# Designing a minibinder for an MSMEG_6728 family protein

Target, an MSMEG_6728 family protein or one domain of it: MQTFLPYADVIESLRVLDSRRLGKQRVEAHQILNILLGRTDTKGWRTHPAVKMWKGYTNALKKYFNESLIEWTSRGYKNNMKFEKIRGKIVFPVWFGDEGFHSAHRGNLLRKNKKFYSQFGWKDSPNLSYVWPKR

Starting binder: NRLKRLEKLLDRVIEVIEQSDRPELWDEAVEIEDRINKLMKEARKGGGDSEKLDKEMEEIEKALEKLQPEFEEESRERHERIKKSLQ

Co-folded model of the target and the binder:
Amino acid sequence: MQTFLPYADVIESLRVLDSRRLGKQRVEAHQILNILLGRTDTKGWRTHPAVKMWKGYTNALKKYFNESLIEWTSRGYKNNMKFEKIRGKIVFPVWFGDEGFHSAHRGNLLRKNKKFYSQFGWKDSPNLSYVWPKR
Amino acid sequence: NRLKRLEKLLDRVIEVIEQSDRPELWDEAVEIEDRINKLMKEARKGGGDSEKLDKEMEEIEKALEKLQPEFEEESRERHERIKKSLQ
């Protein structure tokens, strides 16, 4: 369970994902939102780092999720998920825009699929540990 | 009890989401997951219509029984492809 953000921009981050990863980001962002919004009773997932890093920032995660659906359909895939309704201001977490955070995500993507992600010229280390922001 | 059965169904659905490479199976699994989550929340309230809960449980089970063979067929095809590539 992750929400990949190779850039400090939601739309640009989603545009560079390979289609398998993009398809999973739709699902994983939906699952995180269900936990944070109290739609599920699964206690174990509440302690997951990917859930914790978005705690208090559900409008920003809703934007990430909605933009993932838009990118998915722009690639010609069918979408059966509902868009999230955003009420109020969109505030991004403090780790959004931190270069160390985004560099670790690029490195992780390179490790998962070097053949696909090498096209973007990323020089980030694929051996960096994944960065989980404290919150 | 209903909650334990729903938890098992949820585990099966999450496996499809995590293991499948087919987008249509992911979207079907997410829809079933959302229905399971809603029903678990209703069952925990305790004051709900028991017959209505059982009927929805049956519909969830039917939906998953339809999905599961497609997932199992995909798994067999993946294993056969791997087996051929090793020859």

All structures and binding changes here are computed predictions, not laboratory measurements.

## 1. Variant I17F+S20V+R44F

In the starting binder, our initial reference, I17 contacts target K24 and V27, S20 grazes target R20 and K24, and R44 pairs with target D41. What does I17F+S20V+R44F do?

Result: Predicted binding is reduced, and no reliable pose emerges. Crowding at position 17 or the lost salt bridge could contribute, but the mutations cannot be separated.

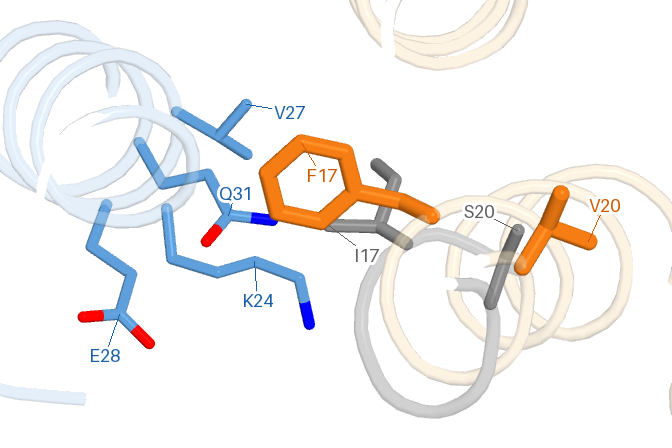
I17F and S20V overlaid on the reference pose near target K24, V27, E28 and Q31, with old side chains gray, new ones orange and target residues blue. Throughout, dashed lines are the polar contacts of just the one model drawn; the text follows the consensus of the predictions, so the two can differ.

## 2. Variant W26Y

Binder W26, in helix 2, rests against target R20, G23 and K24. How does tyrosine compare?

Result: W26Y is predicted to weaken binding, leaving the pose uncertain. A smaller ring may cover less of the flat patch around the target's glycine.

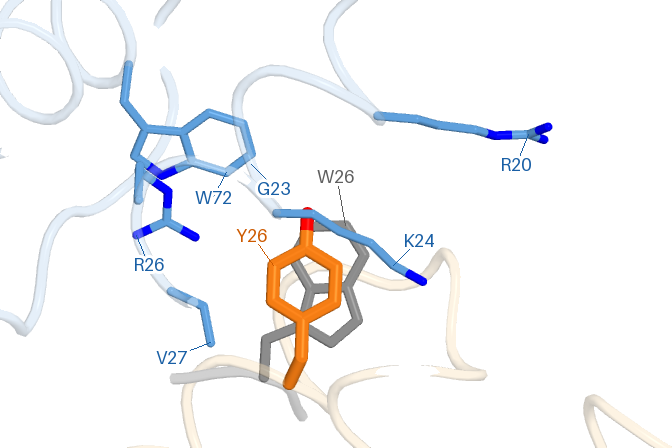
W26Y near target R20, G23 and K24.

## 3. Variant I14Y

Binder I14, in helix 1, makes no lasting target contact. What happens with tyrosine?

Result: I14Y is predicted to boost binding and becomes the reference. Y14 packs against target M1, Q31, I35, T42 and W45 and hydrogen-bonds to Q31's backbone. Binder D11, I17 and E18 gain contacts, while P23 and D34 each lose one. The ring likely fills space isoleucine cannot reach, with its hydroxyl adding a polar anchor.

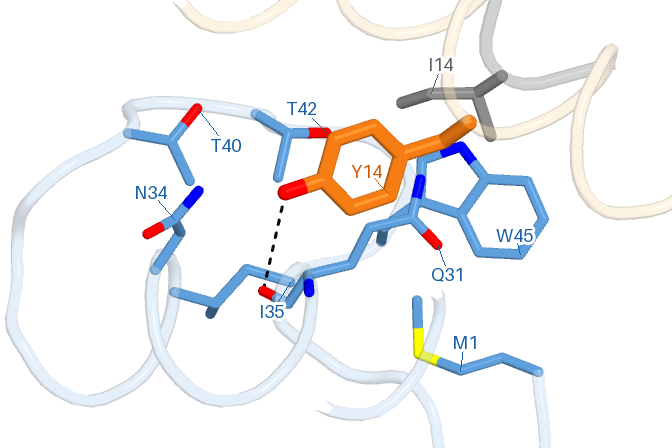
I14Y, with the old binder overlaid on the new pose, among target M1, Q31, I35, T42 and W45.

## 4. Variant D11N

Binder D11 hydrogen-bonds to target T42 and G44 and, through its own backbone, to W45. What follows from removing its charge with D11N?

Result: Predicted binding is essentially unchanged, and the reference stays. N11 only brushes target T42 and W45, while binder D21 gains packing against target R20. The lost bonds appear dispensable, or offset elsewhere.

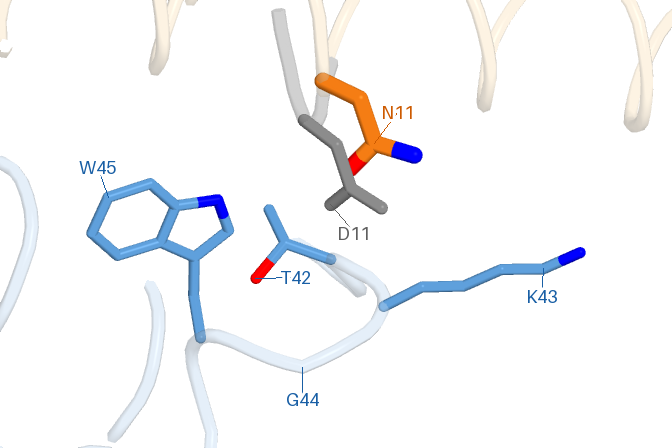
D11N beside target T42, K43, G44 and W45.

## 5. Variant I17E+E18Y+V30E

Binder I17 and V30 both pack against target V27. Binder E18 hydrogen-bonds to target M1's backbone and lies against W45. How does I17E+E18Y+V30E fare?

Result: The variant is expected to hurt binding severely, and it has no dependable pose. Burying carboxylates against a valine is plausibly costly, though replacing E18 may also matter.

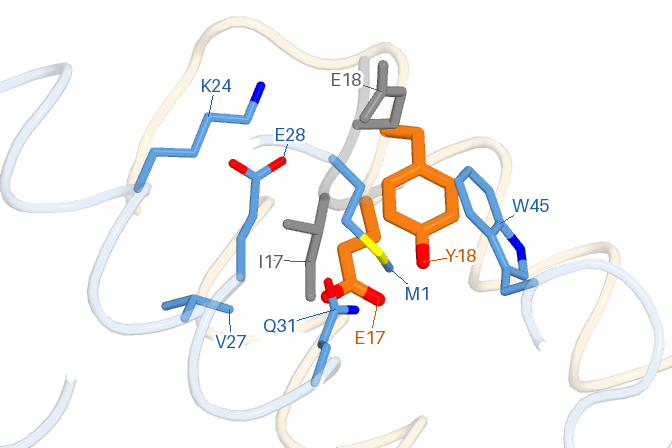
I17E and E18Y overlaid on the reference pose near target M1, V27, E28 and W45.

## 6. Variant E33K

Binder E33, in helix 2, hydrogen-bonds to target N34. What does reversing its charge do?

Result: E33K is predicted to diminish binding sharply, with no trustworthy pose. Lysine cannot accept a hydrogen bond as glutamate does, and its charge may suit this rather basic target surface poorly.

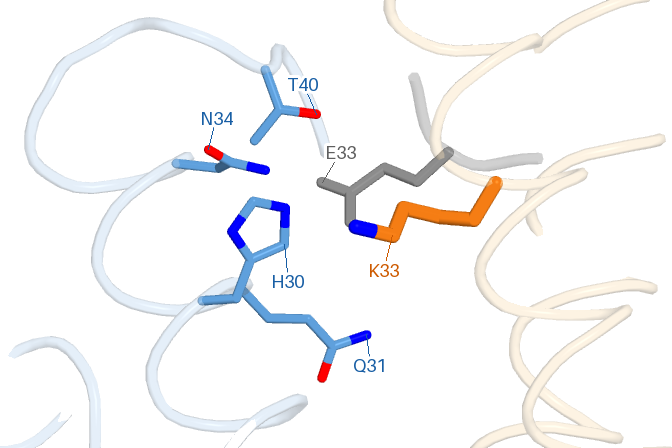
E33K overlaid on the reference pose near target H30, Q31, N34 and T40.

## 7. Variant E33N

The reference keeps binder E33 and its bond to target N34. What about neutral asparagine here?

Result: Predicted binding falls, though less than with lysine. N33 hardly reaches target N34, and binder R44 stops packing against target D41. Both replacements suggest that glutamate's combination of reach and negative charge matters.

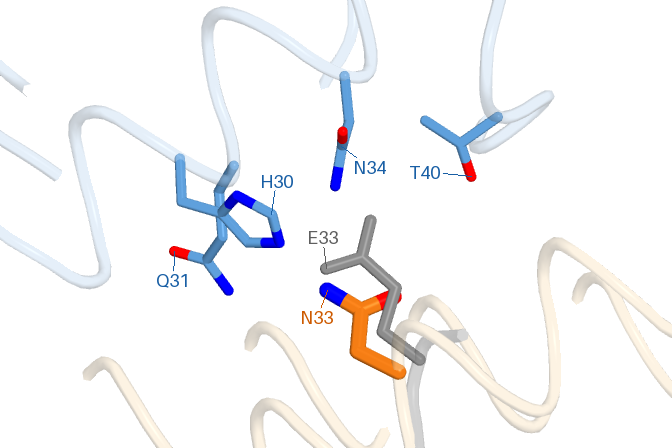
E33N near target H30, Q31, N34 and T40.

## 8. Variant Y14W+M40F+R44T

Binder Y14 nestles around target Q31 and W45, M40 skims target D41, and R44 forms a salt bridge with that aspartate. What is the effect of Y14W+M40F+R44T?

Result: Together they are predicted to weaken binding. W14 retains target Q31, I35 and W45 but loses M1, T42 and the hydrogen bond. F40 packs against target D41, while T44 makes no stable contact. Losses at either 14 or 44 could be responsible.

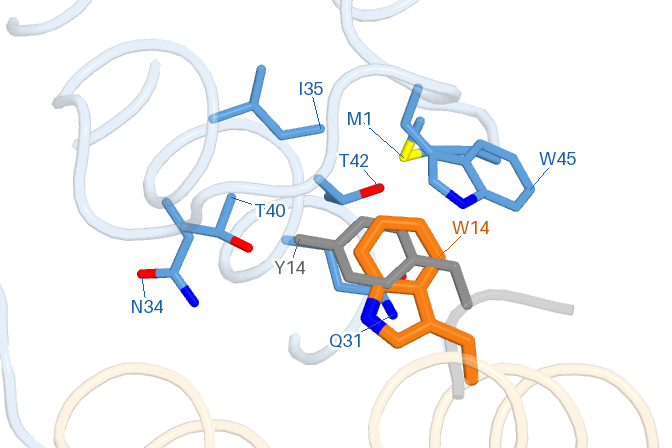
Y14W among target M1, Q31, I35, T42 and W45.

## 9. Variant E18W

Binder E18 contacts target M1, K24 and W45 but sits near the similarly charged target E28. How does tryptophan fare?

Result: E18W is expected to hurt binding. Only its backbone hydrogen bond to target K24 survives, and binder Y14 loses touch with target M1 and I35. Glutamate's contacts apparently outweigh any repulsion.

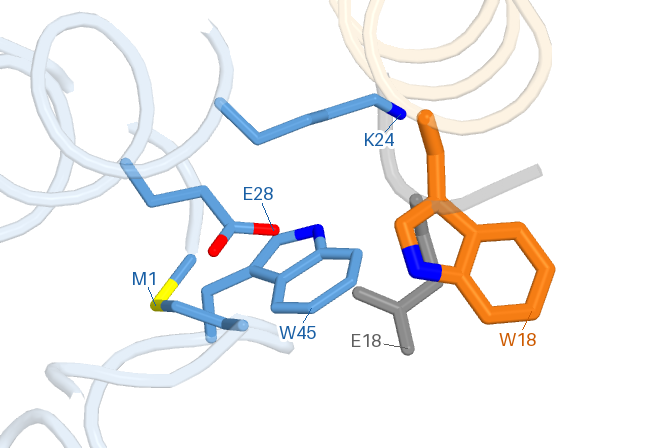
E18W near target M1, K24, E28 and W45.

## 10. Variant L10M+I17L+D27N

Binder L10 leans on target D41 and T42, I17 packs against target V27 and Q31, and D27 pairs with target R26. What does L10M+I17L+D27N do?

Result: Predicted binding is greatly reduced, and the pose is unresolved. Neutralizing the salt bridge or reshaping either hydrophobic side chain could be the cause.

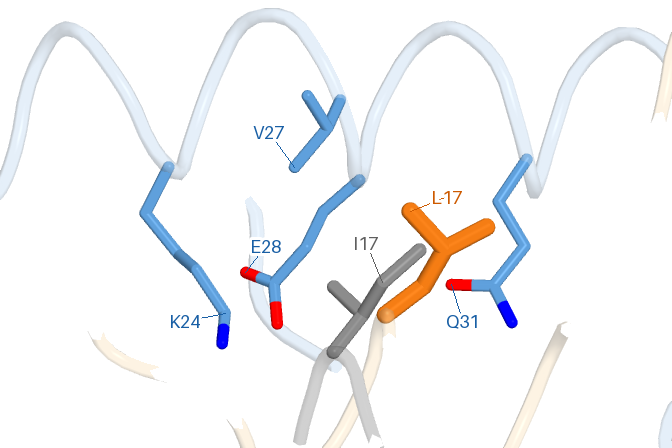
I17L near target K24, V27, E28 and Q31.

## 11. Variant E18I

Binder E18 still links to target M1's backbone, beside W45. What happens with the branched, nonpolar isoleucine?

Result: E18I is predicted to diminish binding greatly, yielding no reliable pose. Tryptophan, isoleucine and the earlier tyrosine all lack glutamate's carboxylate, suggesting that hydrophobic surface cannot replace its polar contact.

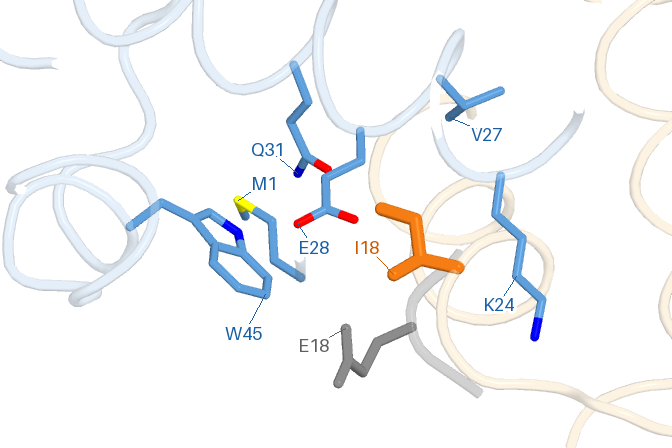
E18I overlaid on the reference pose near target M1, K24, E28 and W45.

## 12. Variant L10V

Binder L10, in helix 1, presses against the target loop at D41 and T42. What does shortening it to valine do?

Result: L10V is predicted to strengthen binding substantially and becomes the reference. V10 only grazes target T40, D41 and T42. Binder E7 gains packing against target D41, while binder Y14, N37 and R44 each lose a contact. Valine may give the loop room to settle, but the contacts alone do not explain the gain.

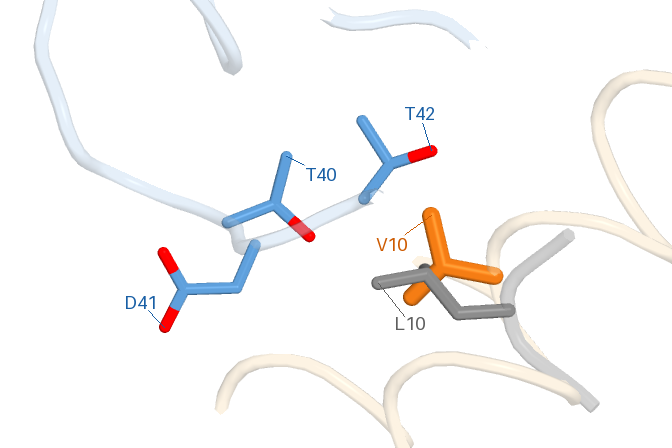
L10V beside target T40, D41 and T42.

## 13. Variant M40F

Binder M40, in helix 2, now packs against target T40 and D41. How does phenylalanine compare?

Result: M40F is expected to make little difference and is not kept. F40 touches the same residues, with minor contact shifts at binder D11 and R44. Either hydrophobic side chain seems adequate.

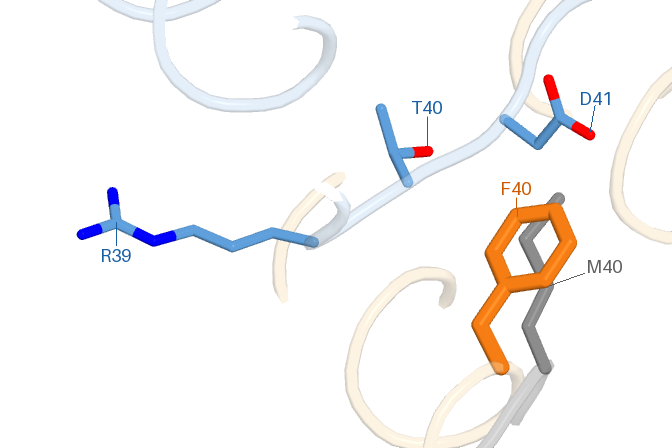
M40F beside target R39, T40 and D41.

## 14. Variant E7S+D21E+P69R

Binder E7 lies against the like-charged target D41. Binder D21, in a loop, bonds to target R20 and K24, while P69, in helix 3, has no lasting target contact. What does E7S+D21E+P69R do?

Result: Predicted binding is improved, and all three mutations enter the reference. S7 hydrogen-bonds to target D41's backbone, E21 merely brushes target R20, and R69 makes no stable contact. Binder Y14 loses its hydrogen bond to target Q31. Relief of repulsion at position 7 is plausible, but no variant isolates it.

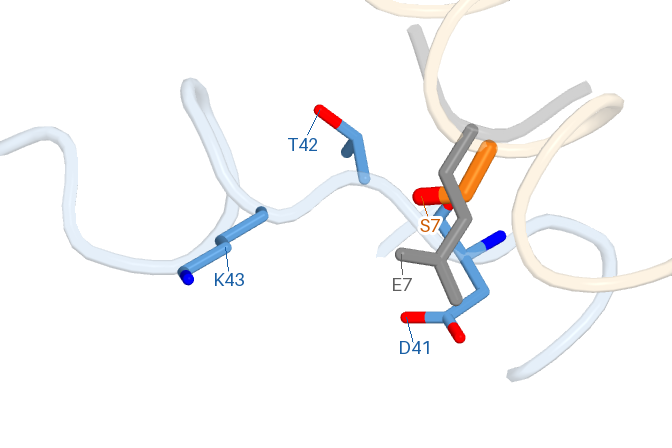
E7S beside target D41, T42 and K43.

## 15. Variant D27E

Binder D27, in helix 2, forms a salt bridge with target R26. What does lengthening it to glutamate do?

Result: Predicted binding holds steady, so D27 stays. E27 keeps the bridge, probably because the flexible arginine accommodates either length.

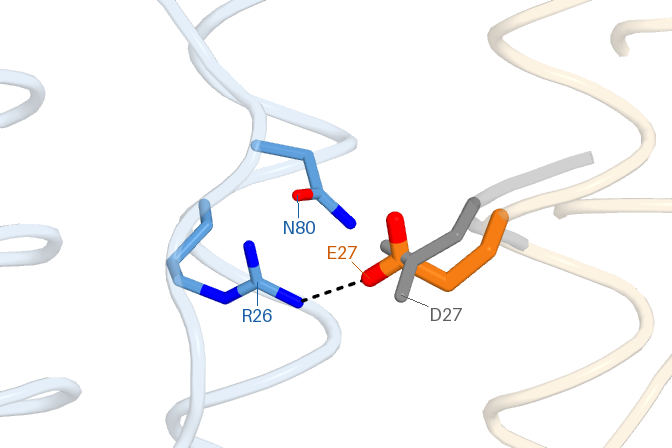
D27E near target R26 and N80.

## 16. Variant E80R

Binder E80, in helix 3, has no persistent target contact. What does reversing its charge do?

Result: E80R leaves predicted binding about the same and is not adopted. R80 also makes no contact, and is probably too distant to matter.

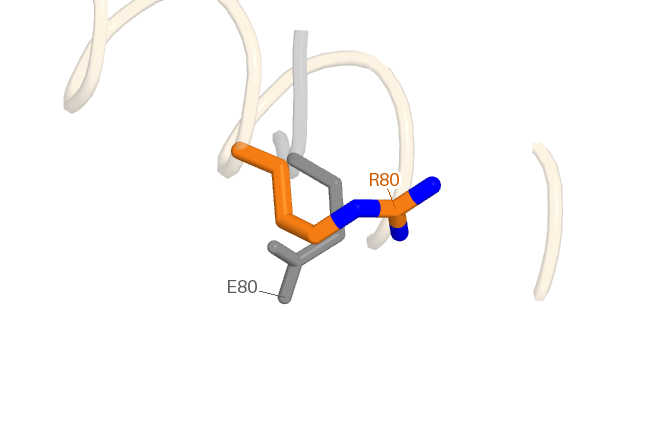
E80R, with no target residue close enough to draw.

## The resulting design

The best design is E7S+L10V+I14Y+D21E+P69R. It has a confidently modelled interface and is predicted to bind far better than the starting binder.

Final binder: NRLKRLSKLVDRVYEVIEQSERPELWDEAVEIEDRINKLMKEARKGGGDSEKLDKEMEEIEKALEKLQREFEEESRERHERIKKSLQ

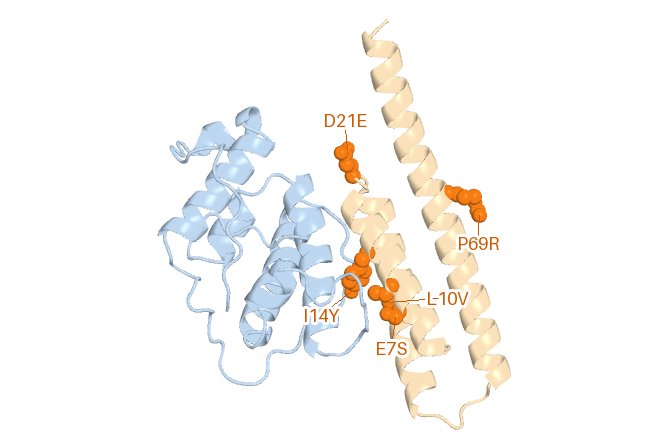
The final complex, with the target pale blue, the binder pale orange and side chains that differ from the start as orange spheres.

## What this target wants

On binder helix 1, the predictions favor tyrosine at 14 against target M1, Q31, I35 and W45, compact valine at 10, and glutamate at 18 to reach target M1's backbone. Serine at 7 fits beside target D41, though its individual contribution is unknown.

On helix 2, they favor tryptophan at 26 over target G23, glutamate at 33 for target N34, and either acid at 27 opposite target R26. Binder I17 and V30 supply hydrophobic cover for target V27, though they are only mutated in combinations. Binder D34 and N37 add modelled hydrogen bonds to target H30 and T40. Positions 11, 40 and 80 tolerate the replacements tried.

The predictions argue against hydrophobic residues at 18, lysine or asparagine at 33, a smaller ring at 26 and, less certainly, acids at 17 and 30.